Designing a minibinder for a helical face of a bacterial DNA-binding protein

The site on this bacterial DNA-binding protein poses a problem of mixed chemistry. Its helices and neighbouring loops set aromatic and aliphatic side chains among amides, histidines and charges of both signs. A binder has to cover the greasy patches while making up for the water it strips from the polar ones.

Target: MKRAKENGLRWLRQAEHNFQVAKKHIKDNDFSDVCFMAEQTAQVALKAFLYFKGERFVNVHSVTELIKRIGESSENFIALLEMATKLDQYYIPTRYPDALAGNVIPAEVYKREQAKEAIEIAQKILDLVKTKMRGK

Starting binder, 65 residues: MSFKEAFRDIQDLAWQNFEEFLYNHSEEEIGRIIYERARGLGQSDAQARYLARFWVKWFRMLRSL

This is the structural model for those sequences.
């Protein structure tokens, strides 16, 4: 348990770094990167919670699936499932499974509104994880 | 291994070694480690170069905080 909590906190710091990158890059109009960074923030934060609780091998890469895995013990996370579905669409391997080197992730026109929403959802997930890890 | 599966494997490598990549490796070393891992997973030279550049960019951004 002590090592599990330390590992969870290490992953939480990683999620916080990812989140700060997303917040910085929305100011530079890098909206597709922000959307991916927000998805990564959420994914890493939820893994941090699972590792904090003692899970050993969390190899799930969907935000919604991670929430479902947590959800048996907390309805607060379940309430975020709809928003999590929006983040899953920004995970690059889901959108571009056959991306080719050098020229292949299309430059999609991502809008500021999408990036802002992704940051807001990632913030909610990160804050809930921090609250649950801190209060318990 | 598909590109999607390789991306996930390399993501896991990067996050499991987050602090080592962030604080103890040059960009060149990060790129080489990821390139070699991707080639070992059956990715083409072009795909492996893409993955290496992608994660080098990511750690460059993390370092700029």
């Amino acid at each position: 348990m002590k090592r599990a909590k330390e590992n969870g906190l290490r992953w939480l710091r990683q999620a916080e770094h990812n989140f700060q990158v997303a917040k910085k890059h929305i100011k530079d109009n890098d909206f597709s990167d922000v959307c991916f960074m927000a998805e990564q923030t959420a994914q890493v934060a939820l893994k941090a919670f699972l590792y904090f609780k003692g899970e050993r091998f969390v190899n799930v890469h969907s935000v919604t699936e991670l929430i479902k895995r947590i959800g048996e013990s907390s309805e607060n996370f379940i309430a975020l499932l709809e928003m999590a579905t929006k983040l899953d669409q920004y995970y690059i391997p889901t959108r571009y499974p056959d991306a080719l080197a050098g020229n292949v992730i299309p430059a999609e026109v991502y809008k500021r509104e999408q990036a802002k929403e992704a940051i807001e959802i990632a913030q909610k997930i990160l804050d809930l994880v921090k609250t649950k890890m801190r209060g318990k | 291994m598909s590109f999607k599966e390789a991306f996930r494997d390399i993501q896991d490598l990067a996050w499991q070694n987050f602090e080592e990549f962030l604080y103890n490796h040059s960009e060149e070393e990060i790129g080489r480690i990821i390139y070699e891992r991707a080639r070992g997973l059956g990715q083409s030279d072009a795909q492996a170069r893409y993955l290496a550049r992608f994660w080098v960019k990511w750690f460059r951004m993390l370092r700029s905080l």

All structures and effects described here are computed predictions of the interface, not measurements. Each mutant is made from the best design so far, called the incumbent, and compared with it.

Mutant 1. F18→Y adds a hydroxyl to a ring in the binder's first helix that lies against target Q14 and H17. This variant should bind the target more tightly than the starting design, and it becomes the incumbent. Tyrosine keeps the same neighbours, and binder L22 now also meets target H17. A hydroxyl plausibly suits these polar surroundings, though no new hydrogen bond appears to explain the gain.

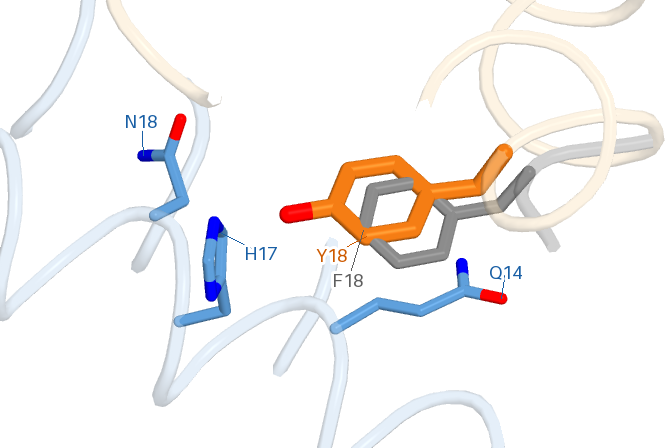
F18→Y beside target Q14, H17 and N18, with the old side chain gray, the new one orange and target residues blue. Only one of the repeated predictions is pictured each time, with dashes for its possible hydrogen bonds; the text counts only contacts that most of the models share.

Mutant 2. Q16→L alters a residue that only grazes target R10 and W11, while K57→L, in the third helix, removes a salt bridge to target D33. For this variant, we'd expect binding to be much weaker than the incumbent's. L16 merely brushes target W11, and L57 finds no lasting partner. The lost charge pair is a likely cause, but the two mutations cannot be separated.

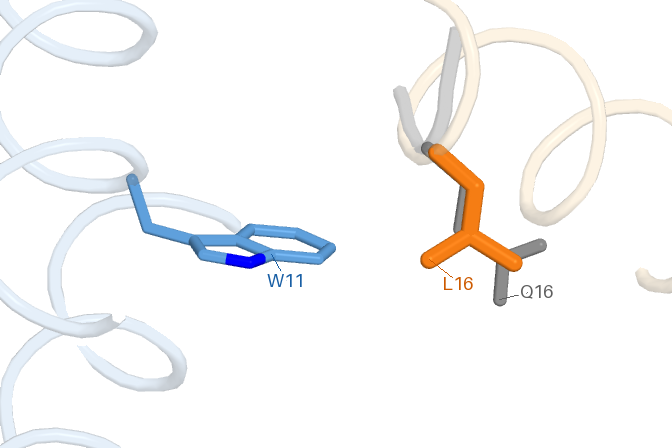
Q16→L, shown with target W11.

Mutant 3. F7→G deletes a ring that rests on target F36, Y91, I92 and P93. With this mutation, predicted binding comes out weaker than for the incumbent. Glycine just skims target T94, and binder K4 and F54 lose their contacts with target P93 and I92, respectively. The ring probably anchors this hydrophobic patch, and glycine may also loosen the helix.

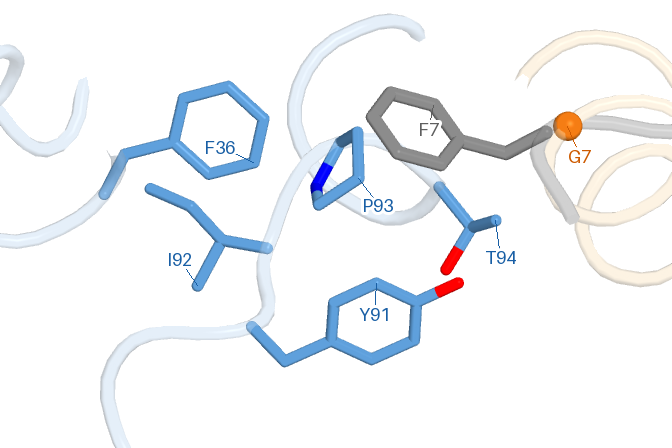
F7→G among target F36, Y91, I92, P93 and T94.

Mutant 4. D12→M replaces an aspartate that forms a salt bridge with target K47 and both touches and hydrogen-bonds to target H61. The mutation is expected to lower affinity sharply. Methionine leans on target W11 instead, and binder Q11, L22 and L62 each lose some packing. Nonpolar contact seems a poor substitute for the aspartate's polar bonds.

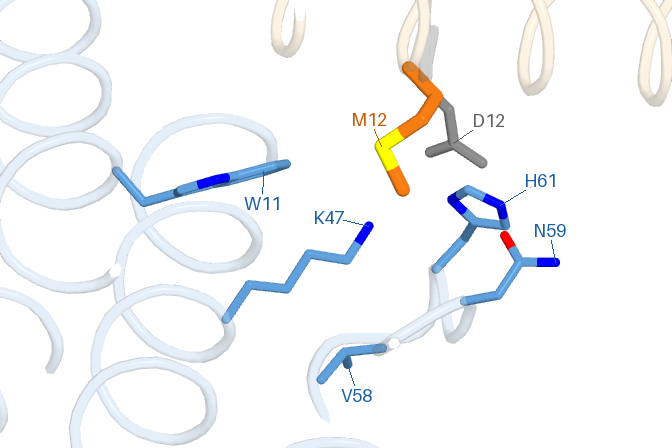
D12→M with target W11, K47, V58, N59 and H61.

Mutant 5. W15→Q and W58→A remove two tryptophans together. W15 sits against target W11, Q14, N18 and V44, with a hydrogen bond to Q40 and a backbone-mediated one to Q14, while W58 covers target F36 and M37. Set against the incumbent, the variant is predicted to bind tighter, so both mutations are carried forward. Binder Q15 keeps those hydrogen bonds and the packing on target W11 and V44, and adds bonds to target Q43 and K47. A58 hardly reaches the target, while binder Y18 gains a hydrogen bond to target N18. An amide, able to donate and accept, may suit this polar cluster better than an indole, though neither mutation can take the credit alone.

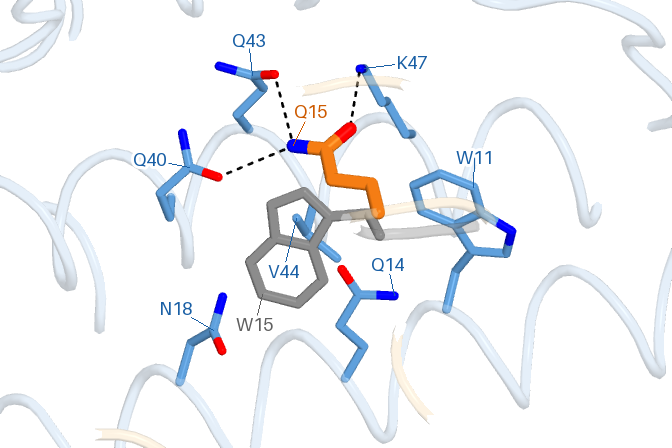
W15→Q amid target W11, Q14, N18, Q40, Q43, V44 and K47.

Mutant 6. A58→Y puts a ring where alanine makes only glancing contact with target F36 and M37. The variant should bind about as well as the incumbent, which stays. Tyrosine lies on both residues and hydrogen-bonds to target N18, but binder M61 and L62 come off target V21. The gains and losses may cancel.

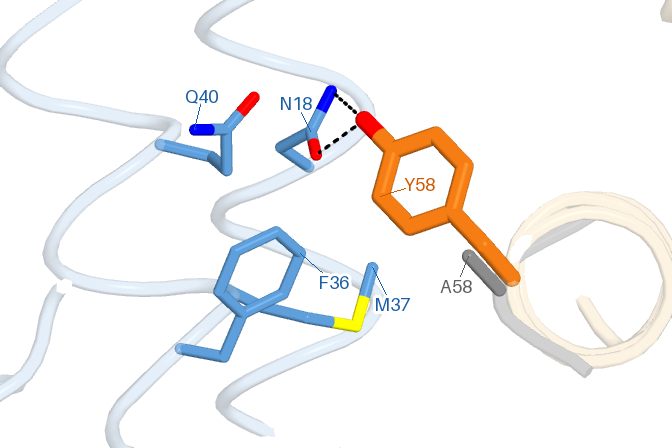
A58→Y near target N18, F36, M37 and Q40.

Mutant 7. D12→I places a branched hydrocarbon at the position that bonds to target K47 and H61. Here we'd expect binding to be far weaker than the incumbent's. Isoleucine contacts target N59 instead, the binder shifts on the target, and binder L22, F54 and L62 lose contacts. As with methionine, the missing polar bonds are the likely reason, and they may help set the placement of the whole binder.

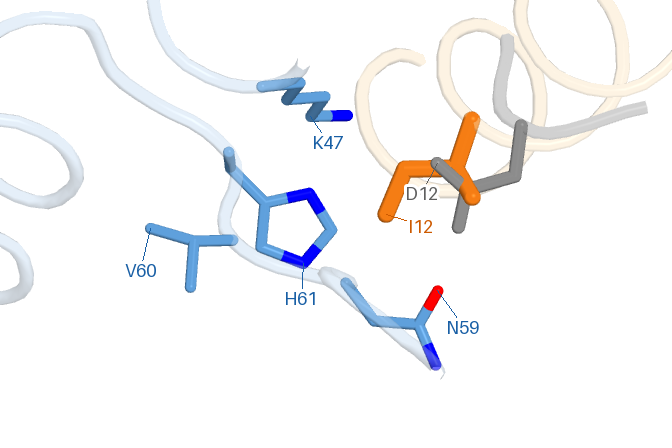
D12→I with target K47, N59, V60 and H61.

Mutant 8. L65→Q changes the binder's last residue, which nestles among target H17, Q20, V21 and K24. With glutamine, computed binding comes out much weaker than for the incumbent. The new side chain only grazes target K24, and binder L62 loses target V21. Although mostly lined by polar residues, this spot seems to favor a hydrophobe, which can cover the valine and the carbon-rich parts of its neighbours.

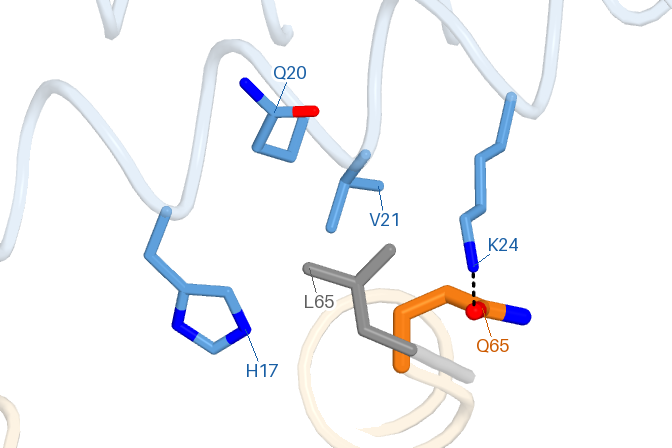
L65→Q beside target H17, Q20, V21 and K24.

Mutant 9. K4→T shortens a side chain that lies against target P93 and T94. It is expected to leave affinity intact, and the incumbent is kept. Threonine makes no persistent contact, which suggests that the lysine's packing contributes little.

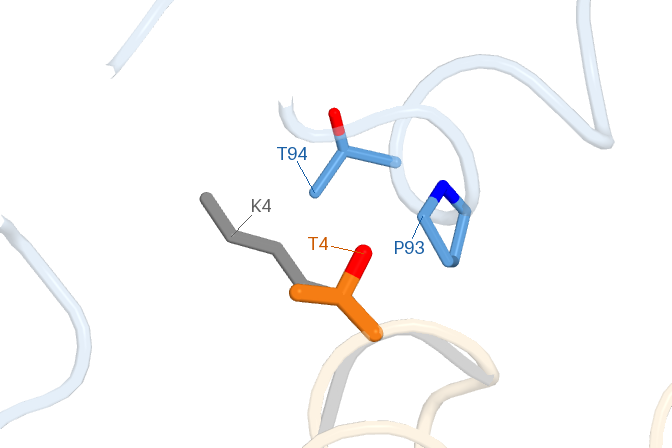
K4→T near target P93 and T94.

Mutant 10. A58→F enlarges the alanine at the fringe of target F36 and M37, this time with a ring that has no hydroxyl. The variant and the incumbent are predicted to bind about the same, so alanine stays. Phenylalanine settles on both residues and binder F7 also reaches target F36, but binder M61 again leaves target V21. As with tyrosine, added bulk appears to trade one contact for another.

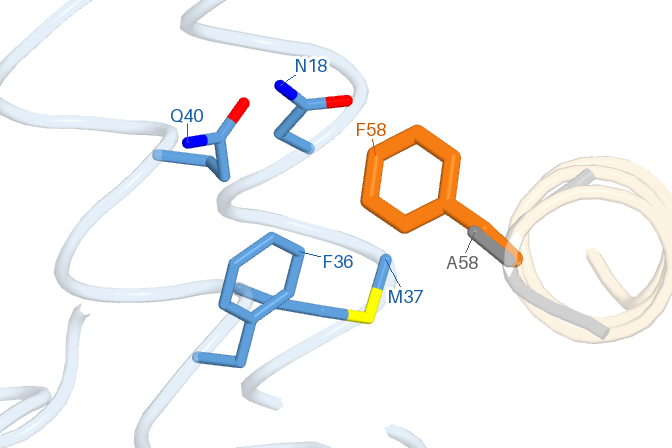
A58→F near target N18, F36, M37 and Q40.

Mutant 11. R8→P replaces an arginine resting on target H61 and Y91, and L65→Y replaces the leucine among target H17, Q20, V21 and K24. This variant should bind much less tightly than the incumbent. The binder moves, P8 meets target N59, and Y65 keeps the leucine's partners except H17. Binder Q11, Q15 and Y18 also lose contacts. Proline lacks a backbone NH and may distort the first helix, but the tyrosine could share the blame.

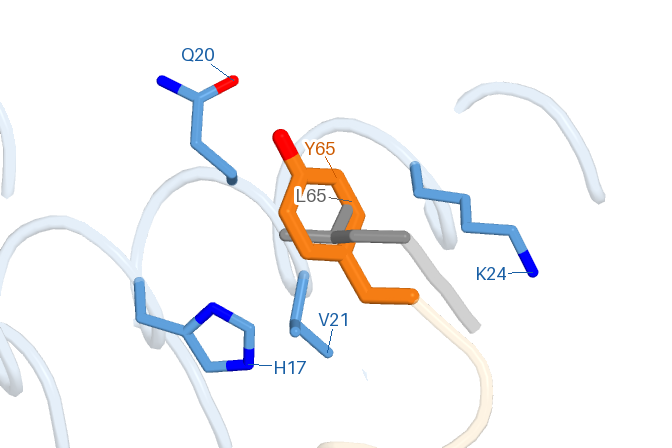
L65→Y beside target H17, Q20, V21 and K24.

Mutant 12. Q11→E puts a charge on a residue that hydrogen-bonds to target Q40, Q43 and Y91 and lies against that tyrosine. We'd expect binding to be stronger than the incumbent's, and this mutant takes its place. Glutamate keeps those interactions and adds contact with target H61, while binder F7 reaches target Y96. A carboxylate may accept stronger hydrogen bonds than an amide, evidently by enough to offset sitting close to the like-charged target E39.

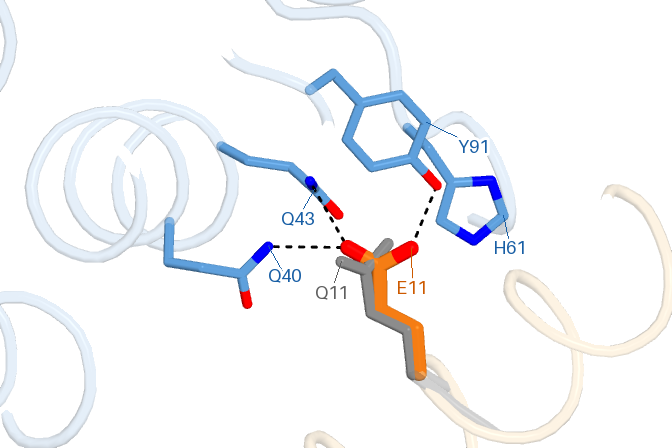
Q11→E among target Q40, Q43, H61 and Y91.

Mutant 13. K4→T is tried on the new incumbent, where the lysine has no stable contact with the target. Predicted binding comes out about equal, and the mutation is not kept. Threonine touches target P93, while binder F3 and F7 leave target Y96. In both backgrounds, this position seems to matter little.

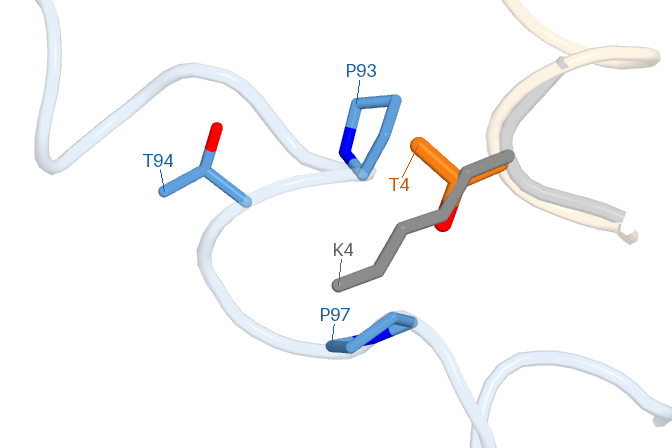
K4→T near target P93, T94 and P97.

Mutant 14. F3→I replaces a ring that leans on target Y96. Affinity is expected to be essentially unchanged, so the incumbent stands. Isoleucine scarcely reaches the tyrosine, implying that this aromatic contact at the edge is dispensable.

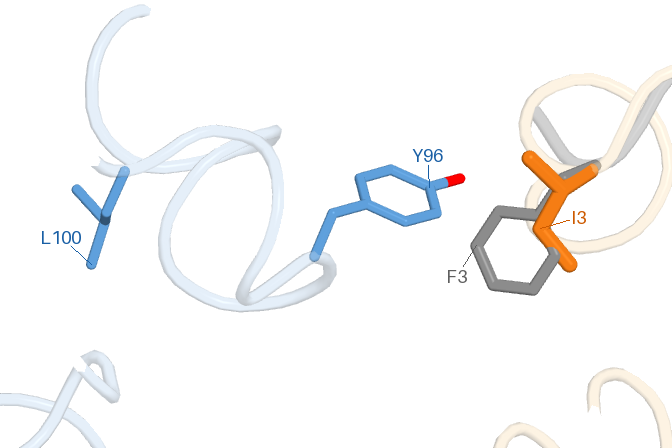
F3→I with target Y96 and L100.

Mutant 15. Y18→L removes a ring that lies on target Q14 and H17 and hydrogen-bonds to N18, while K57→Y replaces the partner of target D33. Against the incumbent, this variant is predicted to bind far more weakly, and it is set aside. It cannot be placed reliably on the target, so there are no new contacts to read. Leucine cannot make the hydrogen bond, nor tyrosine the salt bridge, and either loss could be responsible.

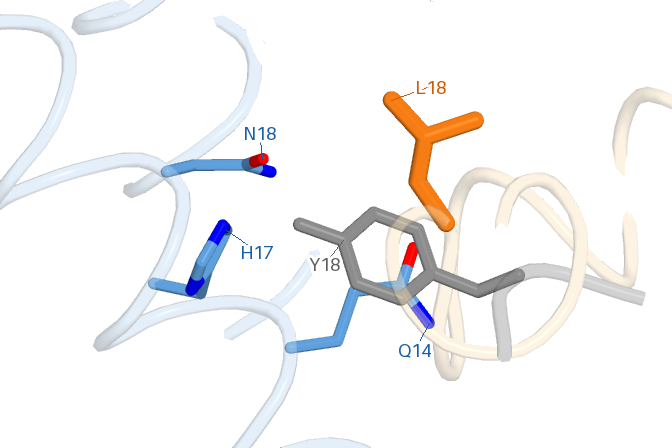
Y18→L with target Q14, H17 and N18, the variant laid onto the incumbent's pose.

Mutant 16. D12→E lengthens the acid that bonds to target K47 and H61, and A58→D puts a charge at the margin of target F36 and M37. The variant should bind far less tightly than the incumbent, which remains. Its position on the target is again uncertain. The longer acid may overshoot its partners, or the new charge may be costly beside a greasy patch, and this pairing cannot tell us which.

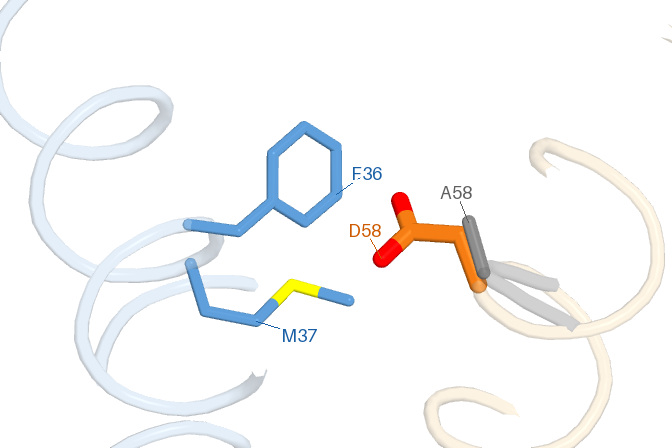
A58→D with target F36 and M37, the variant laid onto the incumbent's pose.

Mutant 17. D12→N keeps the shape but removes the charge of the residue paired with target K47 and H61. We'd expect binding on par with the incumbent's, so aspartate is retained. Asparagine gives up the salt bridge but hydrogen-bonds to target N59 and H61, and binder E11 gains its own bond to H61. Taken with the methionine, isoleucine and glutamate mutants, this suggests that a short, hydrogen-bonding side chain matters more than the charge, at least with E11 alongside.

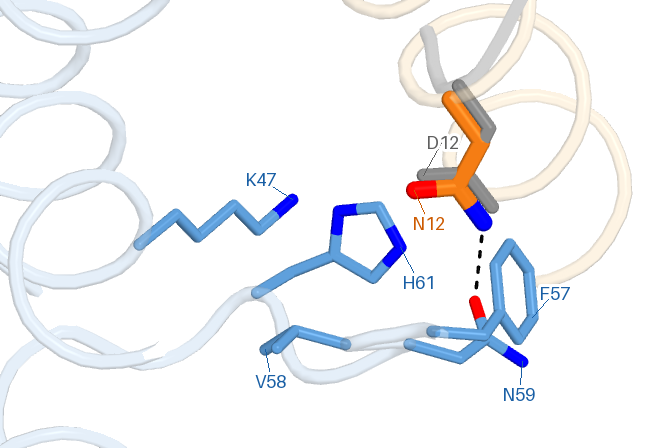
D12→N with target K47, F57, V58, N59 and H61.

The best design overall is mutant 12, carrying Q11→E, W15→Q, F18→Y and W58→A. It is predicted to bind far better than the starting design, with a confidently modelled interface.

Final binder: MSFKEAFRDIEDLAQQNYEEFLYNHSEEEIGRIIYERARGLGQSDAQARYLARFWVKAFRMLRSL

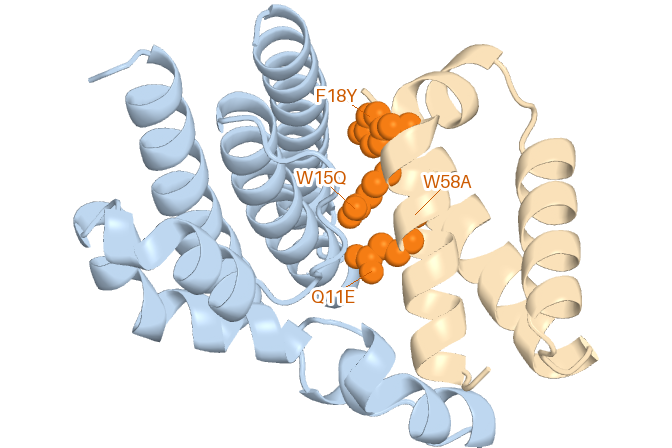
The final complex, with the target pale blue, the binder pale orange and the side chains that differ from the start as orange spheres.

The predictions favor a polar centre on the binder's first helix. That means glutamate at position 11 for target Q40, Q43 and Y91, and aspartate or asparagine at 12 for target H61. It also means tyrosine at 18, beside target Q14, H17 and N18, and glutamine at 15 for target Q40, Q43 and K47, though the glutamine was only introduced together with alanine at 58.

Around that centre, they favor hydrophobic anchors: phenylalanine at binder position 7 for the target's aromatic patch, and leucine at 65 over target V21. Binder K57, opposite target D33, is prudent to keep, though it was never changed alone. Binder positions 3 and 4 tolerate the substitutions tried, and alanine, phenylalanine and tyrosine serve about equally at 58.

The changes to avoid are hydrophobes at binder position 12, glycine at 7 and glutamine at 65. Proline at 8, tyrosine at 65, leucine at 16 or 18, glutamate at 12 and aspartate at 58 remain suspects, since each fared badly only in company with another mutation.